Engineer: The target is a DUF2203 family protein from Bacillaceae: MFRKYFGLKEANAVLPDVREEMVHLQHLQHEYKTSYHHLQAVKKGRLQEDTTFKEDIFVLESAIDFMEIQALQLLQQLEAAGIYIKSIEKGIVAFPARLDGKSIFLSWKQGEEYISYYYEWSESMEHRRTIGKTDDD

The starting design is a minibinder of 83 residues: MDLYDFIIELSKSLPFSDDEVEQLEEIFEKMISSNLSSEKLQERYQAFVKFVSKNGAGNSEEQVEKVREIIRKFLRKKLLGEE

The predicted pose of the binder on its target:
């Protein structure tokens, strides 16, 4: 099999770590956007008149490159562990699982205390269903 | 690409003295240590970028962009396992 399948208890057990990683990804995304907008403002102040090396632009561009690579590294590590970040901005995570012989995703959205929803692989997160009491056992 | 090949490729884009090449090697070896925390790696990367930036004064924007792409490619190789 190409993917790891999680049990509900197993997924909830790693959720604290996933929660921390989501916060880190969101912080990097915010810093990236802020630095990118700053870089664009600096470039507009200098664009028409000068092709010479700008030390401050180089440092800022290099910092942005590093933030991008850090975010990609975190995403790569999560996916290697079988955990899929569906949206950094919205805080949406999917865990591959099986239910009654079907492949599903256990669905978690930031702000939820536990993993309480699922959807089938043919569906999207918008159609996720509550995990019933019999599913919990 | 190992560290020595990286430093040679970088020096082709900017003029570095023998002393500056030695400093780049020392800084970069400390940067790529497998023992560094994420915070220490970022701190060392910033120091390295500032060193390259100071030695880039007087070069064209095009030359410096080439140097930036070399650094970016190396980081992707080391941190993401890319070719």
């Amino acid at each position: 099999m190409f993917r790891k399948y999680f049990g509900l208890k197993e997924a909830n057990a790693v959720l604290p770590d996933v929660r921390e990683e989501m916060v880190h990804l969101q912080h990097l995304q915010h810093e990236y956007k802020t630095s990118y907008h700053h870089l664009q403002a600096v470039k507009k102040g200098r664009l028409q008149e000068d092709t010479t090396f700008k030390e401050d632009i180089f440092v800022l561009e290099s910092a942005i490159d590093f933030m991008e690579i850090q975010a990609l590294q975190l995403l790569q590590q999560l996916e290697a562990a079988g955990i899929y970040i569906k949206s950094i901005e919205k805080g949406i995570v999917a865990f591959p699982a099986r239910l009654d012989g079907k492949s599903i995703f256990l669905s978690w959205k930031q702000g939820e205390e536990y993993i309480s929803y699922y959807y089938e692989w043919s569906e999207s997160m918008e159609h996720r269903r509550t995990i019933g009491k019999t599913d919990d056992d | 690409m190992d560290l020595y090949d990286f430093i040679i490729e970088l020096s082709k884009s900017l003029p570095f003295s023998d002393d500056e090449v030695e400093q780049l090697e020392e800084i970069f070896e400390k940067m790529i240590s497998s023992n560094l925390s994420s915070e220490k790696l970022q701190e060392r990367y910033q120091a390295f970028v500032k060193f390259v930036s100071k030695n880039g004064a007087g070069n064209s924007e095009e030359q410096v962009e080439k140097v930036r792409e070399i650094i970016r490619k190396f980081l992707r190789k080391k941190l993401l396992g890319e070719e």

Where does it sit?

Analyst: On a mostly helical surface, where the binder's third and fourth helices cover the target's hydrophobic Phe58, Phe66 and Ile69 and meet its acidic Glu61 and Asp65. Every structure and change in binding here is predicted rather than measured.

Engineer: Call the best design so far the reference. Does Ala57Val/Arg76Ile improve or worsen its binding?

Analyst: Neither; the prediction is neutral. In a binder loop, valine rests against target Phe58, whereas alanine only grazes target Phe53. In helix 4, isoleucine takes over arginine's packing on target Ile69, while binder Leu80 loses that contact. The starting design stays the reference.

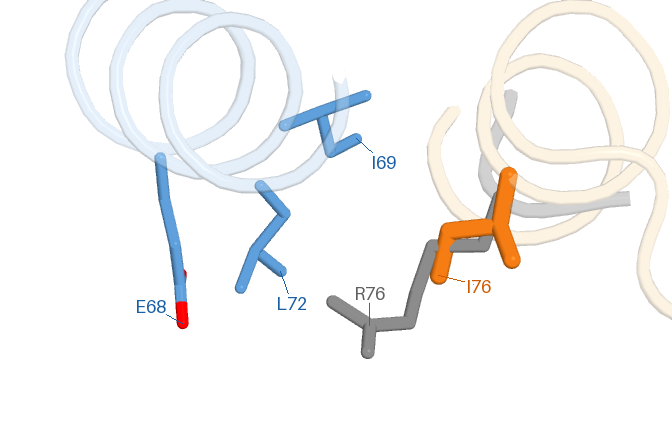
Arg76Ile near target Glu68, Ile69 and Leu72, with the old side chain gray, the new one orange and target residues blue. Here and below, any dashes link polar atoms that lie close in one sampled model; the description keeps to bonds found in a majority of the models.

Engineer: Would dropping Ser53Gly mean missing a better binder?

Analyst: No, it is expected to bind about the same. Without the serine side chain, this helix 3 position only brushes target Phe58. Binder Val67 picks up contact with that ring, which may compensate.

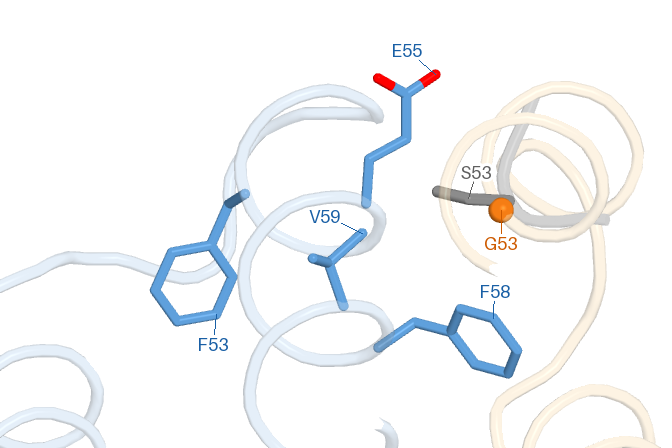
Ser53Gly near target Phe53, Glu55, Phe58 and Val59.

Engineer: Does Arg72Gln compromise binding?

Analyst: No, it is predicted to match the reference. Arginine in helix 4 lies against target Asp65 and forms a salt bridge with target Glu68. Glutamine keeps the packing and hydrogen-bonds to Asp65, while binder Arg76 takes over the bridge.

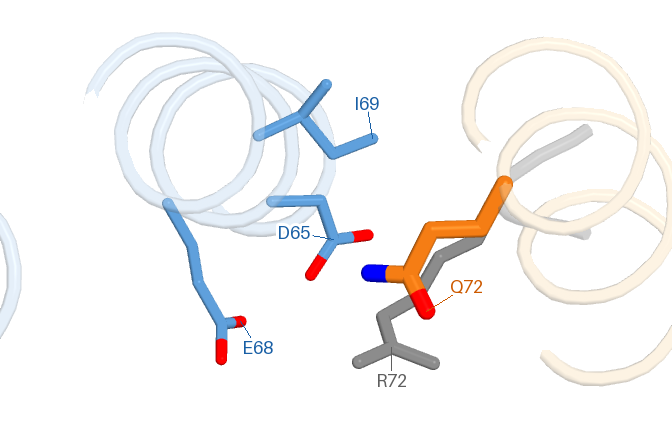
Arg72Gln beside target Asp65, Glu68 and Ile69.

Engineer: Does Ser60Tyr give the target a stronger partner?

Analyst: No, a far weaker one in the prediction. This loop serine lightly touches target Thr51 and Phe53. A bulky ring may not fit there, but the variant cannot be placed reliably on the target, so the cause is uncertain.

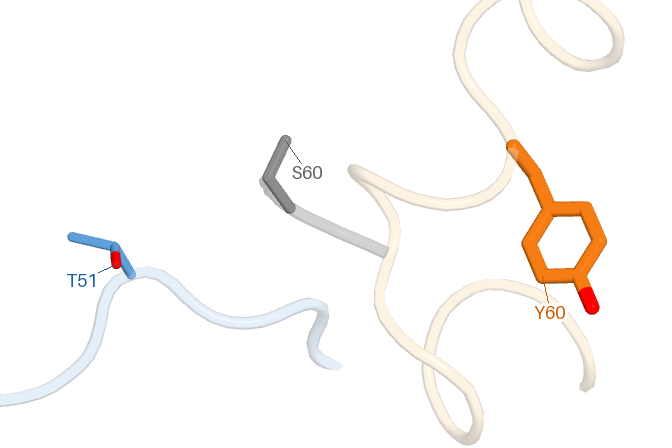
Ser60Tyr laid onto the reference's pose, near target Thr51.

Engineer: In what direction, if any, would Arg72Lys move binding?

Analyst: Upward, as modelled, so it becomes the reference. Lysine keeps a positive charge against target Asp65 but gives up arginine's bridge to target Glu68. The slimmer side chain may suit this acidic spot. Binder Val67 also reaches target Phe58, though neutral designs gain that contact too.

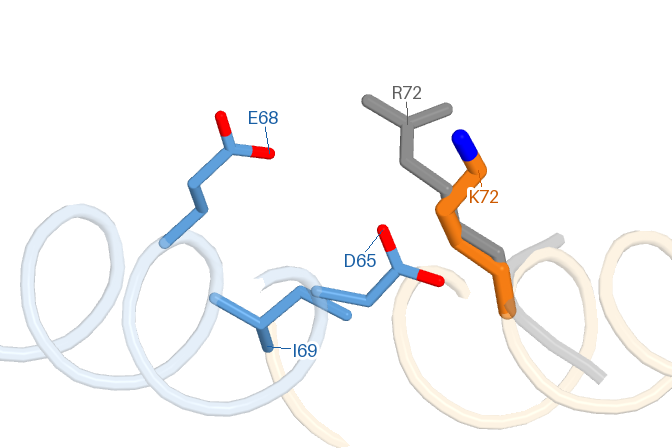
Arg72Lys beside target Asp65, Glu68 and Ile69.

Engineer: Is Lys72Ala an improvement over that reference?

Analyst: No, it is a predicted step backward. Lysine lies along target Asp65, whereas alanine scarcely reaches it or target Ile69. That suggests the position needs some length, and perhaps polarity. Lysine stays.

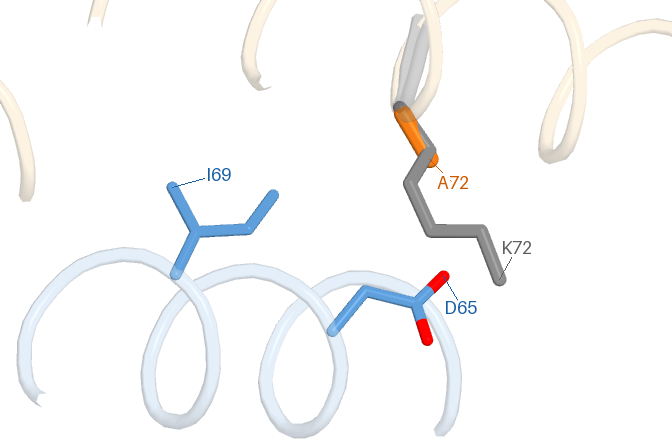
Lys72Ala beside target Asp65 and Ile69.

Engineer: Can you tell me whether Leu41Gln/Val49Thr improves or worsens binding?

Analyst: It improves predicted binding, and both helix 3 replacements join the reference. Glutamine preserves leucine's packing on target Phe66 and adds a hydrogen bond to target Gln70. Threonine keeps valine's contact with target Ser62 but leaves target Val59. Binder Gln42 also bonds to Gln70 and binder Met31 reaches Phe66, although binder Tyr45 loses its bond to the Ser62 backbone. Amides pairing beside the aromatic ring plausibly help, but neither replacement can be credited alone.

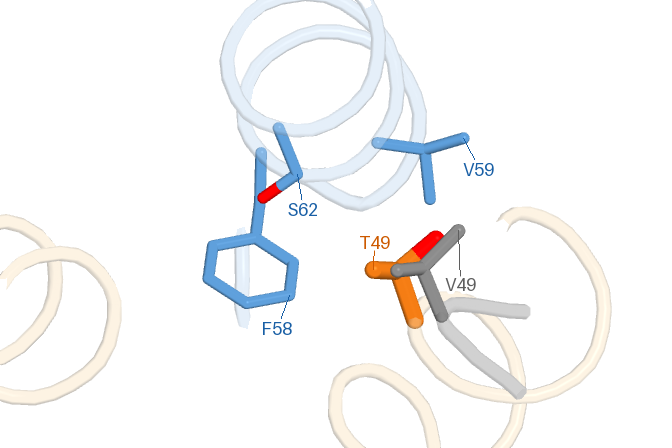
Val49Thr near target Phe58, Val59 and Ser62.

Engineer: If I drop Tyr45Phe/Arg68Lys, do I miss a better binder?

Analyst: No, computed binding is about the same. In helix 3, phenylalanine covers target Ser62 and Phe66 as tyrosine does, suggesting the hydroxyl is dispensable. In helix 4, arginine bridges target Glu61 and Asp65, while lysine bridges only Glu61; both lean on target Phe58. Neither replacement is kept.

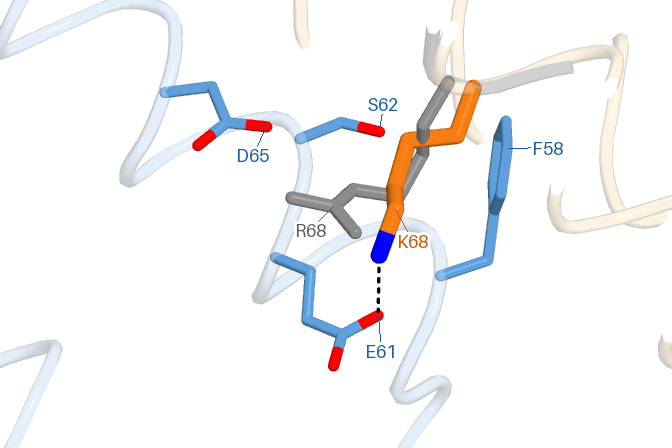
Arg68Lys among target Phe58, Glu61, Ser62 and Asp65.

Engineer: Does Leu75Met compromise binding?

Analyst: No, the prediction matches the reference, which stands. Leucine in helix 4 sits against target Phe66 and Ile69, and the more flexible methionine only skims them. Gains elsewhere, including a hydrogen bond from binder Ser38 to target Gln70, may offset that.

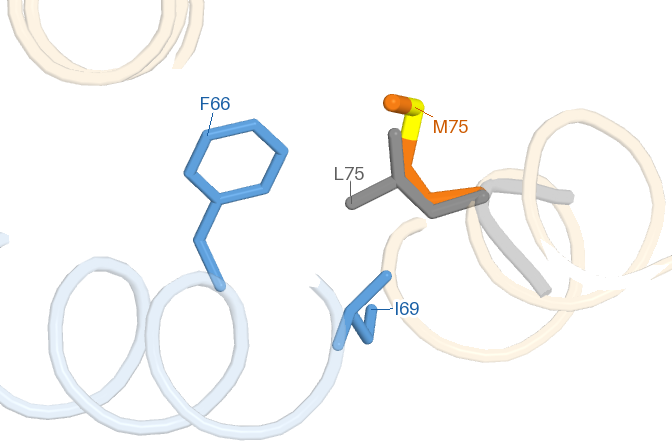
Leu75Met beside target Phe66 and Ile69.

Engineer: Could you check whether Val52Ala/Leu80Lys makes a stronger partner?

Analyst: It is predicted to make a much weaker one. Alanine in helix 3 still meets target Phe58, as valine does. In helix 4, however, leucine covers target Ile69, Leu72 and Gln73, with a backbone hydrogen bond to target Gln76, and lysine retains only a faint touch on Gln76. Putting a charge on that largely hydrophobic patch is the likelier cause, though the two replacements are not separated.

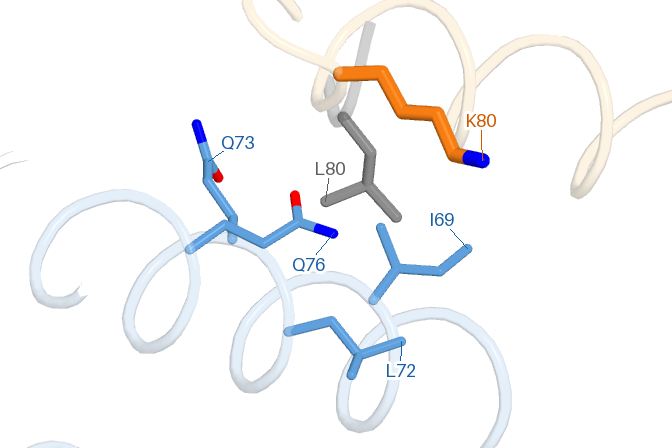
Leu80Lys near target Ile69, Leu72, Gln73 and Gln76.

Engineer: Which way, if any, would Ser38Ile/Val64Met move binding?

Analyst: Upward in the prediction, and both are carried forward. In helix 3, serine's hydrogen bond to target His24 gives way to isoleucine packing on His24 and target Leu28, while the backbone bond to target Gln70 remains. Methionine in helix 4 rests on target Phe58 like valine, and binder Ser53 gains a hydrogen bond to target Asp56. Burying more nonpolar surface may explain the pair's gain.

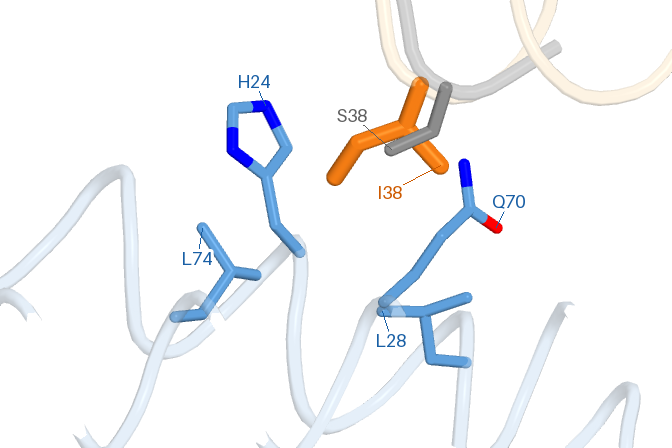
Ser38Ile near target His24, Leu28, Gln70 and Leu74.

Engineer: Is Tyr45His/Leu79Phe an improvement over the new reference?

Analyst: No, it is modelled as on par, and is set aside. Histidine keeps tyrosine's contacts with target Ser62 and Phe66. In helix 4, leucine meets target Ile69, and phenylalanine extends to Phe66 and target Gln73 as well. But binder Leu75 loses Phe66 and Ile69, and binder Leu80 loses Ile69, so the larger ring may simply displace its neighbors.

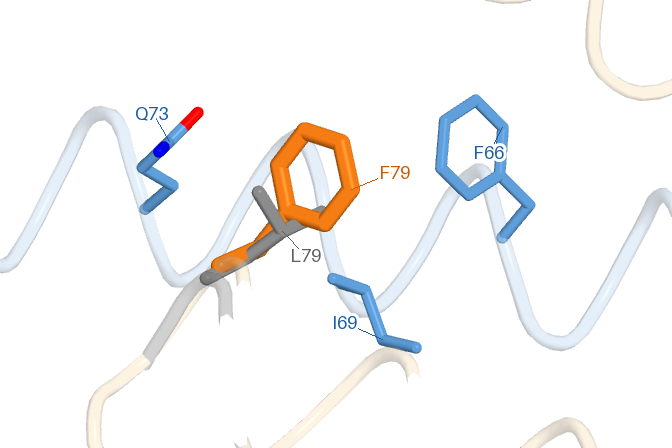
Leu79Phe beside target Phe66, Ile69 and Gln73.

Engineer: Does Tyr45His/Ser53Gly improve or worsen binding?

Analyst: Neither; it is predicted to be neutral, leaving the reference unchanged. Histidine again covers target Ser62 and Phe66. Glycine gives up serine's bond to target Asp56 and most of its contact with target Phe58, which suggests that serine contributes little.

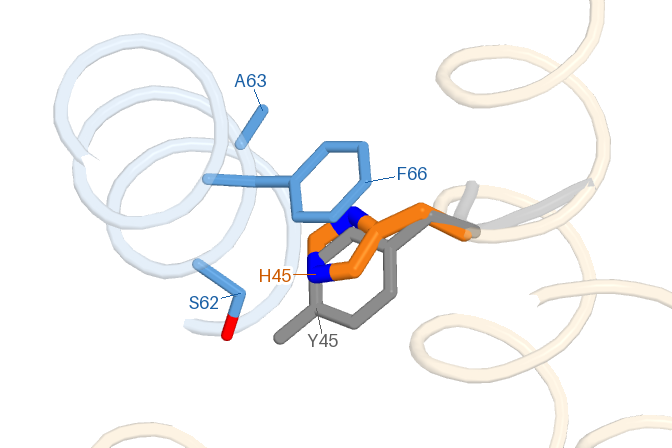
Tyr45His beside target Ser62, Ala63 and Phe66.

Engineer: Would leaving out Leu75Tyr/Arg76Val mean missing a better binder?

Analyst: No, drop it; predicted binding falls steeply. Tyrosine keeps leucine's contacts with target Phe66 and Ile69, and valine keeps arginine's with Ile69, so local contacts do not explain it. Binder Lys72 gains a bridge to target Glu68, but binder Ile38 loses target Leu28 and Gln70, and binder Gln42 loses its bond to target Glu31. Perhaps the pair shifts how helix 3 sits; valine is also a poor helix former.

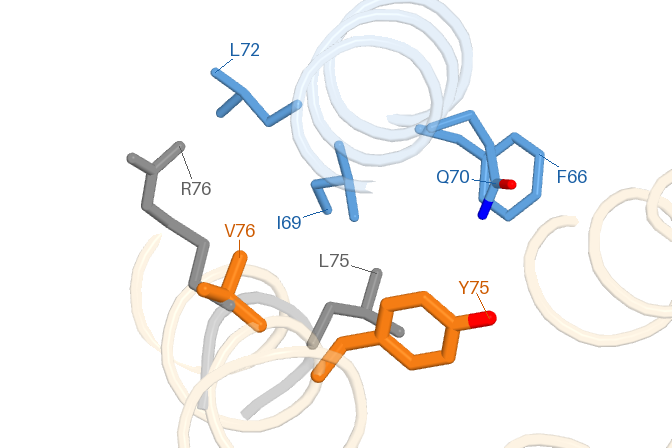
Leu75Tyr/Arg76Val near target Phe66, Ile69, Gln70 and Leu72.

Engineer: Does Glu39Leu/Arg68Trp compromise binding?

Analyst: Yes, severely, according to the prediction. The helix 3 glutamate only grazes target His27, and leucine finds no lasting contact. Tryptophan lies against target Phe58, Glu61 and Asp65 but cannot make arginine's salt bridges to those acids. Covering them without a countercharge is probably costly, though Glu39Leu may contribute.

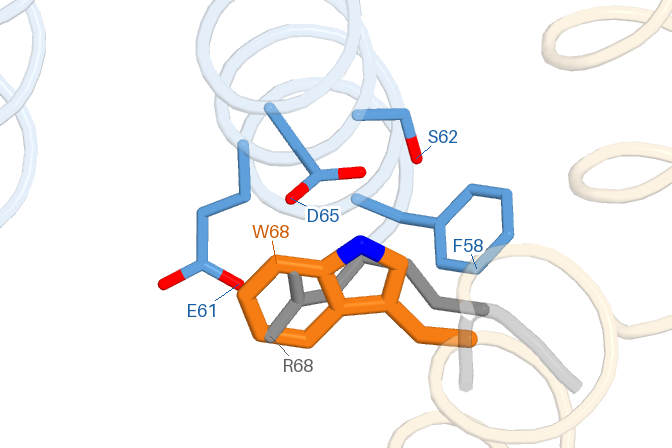
Arg68Trp among target Phe58, Glu61, Ser62 and Asp65.

Engineer: Does Gln42His/Arg68Lys give the target a stronger partner?

Analyst: No, a weaker one is expected. Glutamine in helix 3 hydrogen-bonds to target Glu31 and Gln70 and rests on target Phe66; histidine exchanges all that for contact with target Met67. Lysine again lacks arginine's bridge to target Asp65. Since Arg68Lys also appears in a neutral design, suspicion falls more on Gln42His.

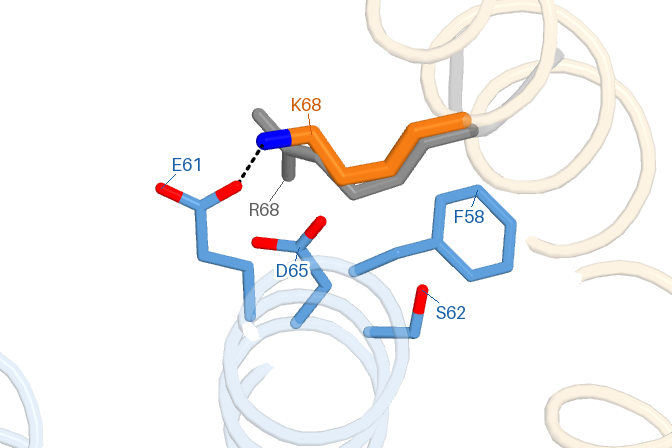
Arg68Lys near target Phe58, Glu61, Ser62 and Asp65.

Engineer: Which design is best overall?

Analyst: The one carrying Ser38Ile/Leu41Gln/Val49Thr/Val64Met/Arg72Lys, which has a confidently modelled interface and is predicted to bind far better than the start: MDLYDFIIELSKSLPFSDDEVEQLEEIFEKMISSNLSIEKQQERYQAFTKFVSKNGAGNSEEQMEKVREIIKKFLRKKLLGEE

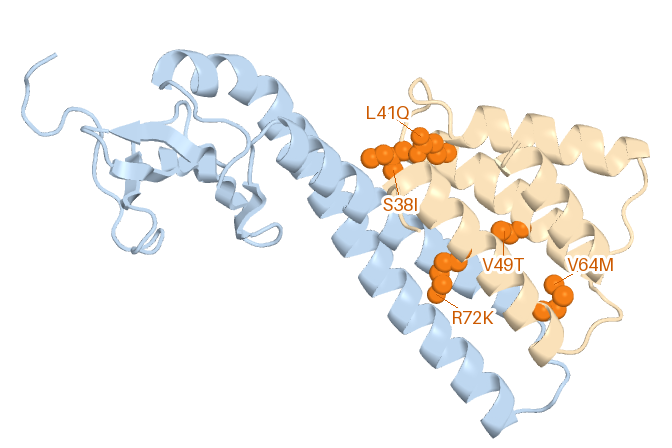
The whole final complex, with the target pale blue, the binder pale orange and side chains that differ from the start as orange spheres.

Engineer: So what does this target want from a binder?

Analyst: The predictions favor nonpolar cover with matched polar partners alongside. On helix 3, that means hydrophobic Ile38 against target His24 and Leu28, the amides of Gln41 and Gln42 at target Gln70, and a ring at binder position 45 over target Phe66, where tyrosine, phenylalanine and histidine all appear acceptable. Binder Val52, Met64 and Val67 surround target Phe58, and binder leucines 75, 79 and 80 cover target Ile69. Long, positive side chains at binder positions 68 and 72 suit target Glu61 and Asp65, with lysine preferred at 72.

In the binder, the predictions argue against alanine at 72 and tyrosine at loop position 60. Less certainly, because the replacements come in pairs, they disfavor lysine at 80, tryptophan at 68, histidine at 42, and tyrosine at 75 together with valine at 76.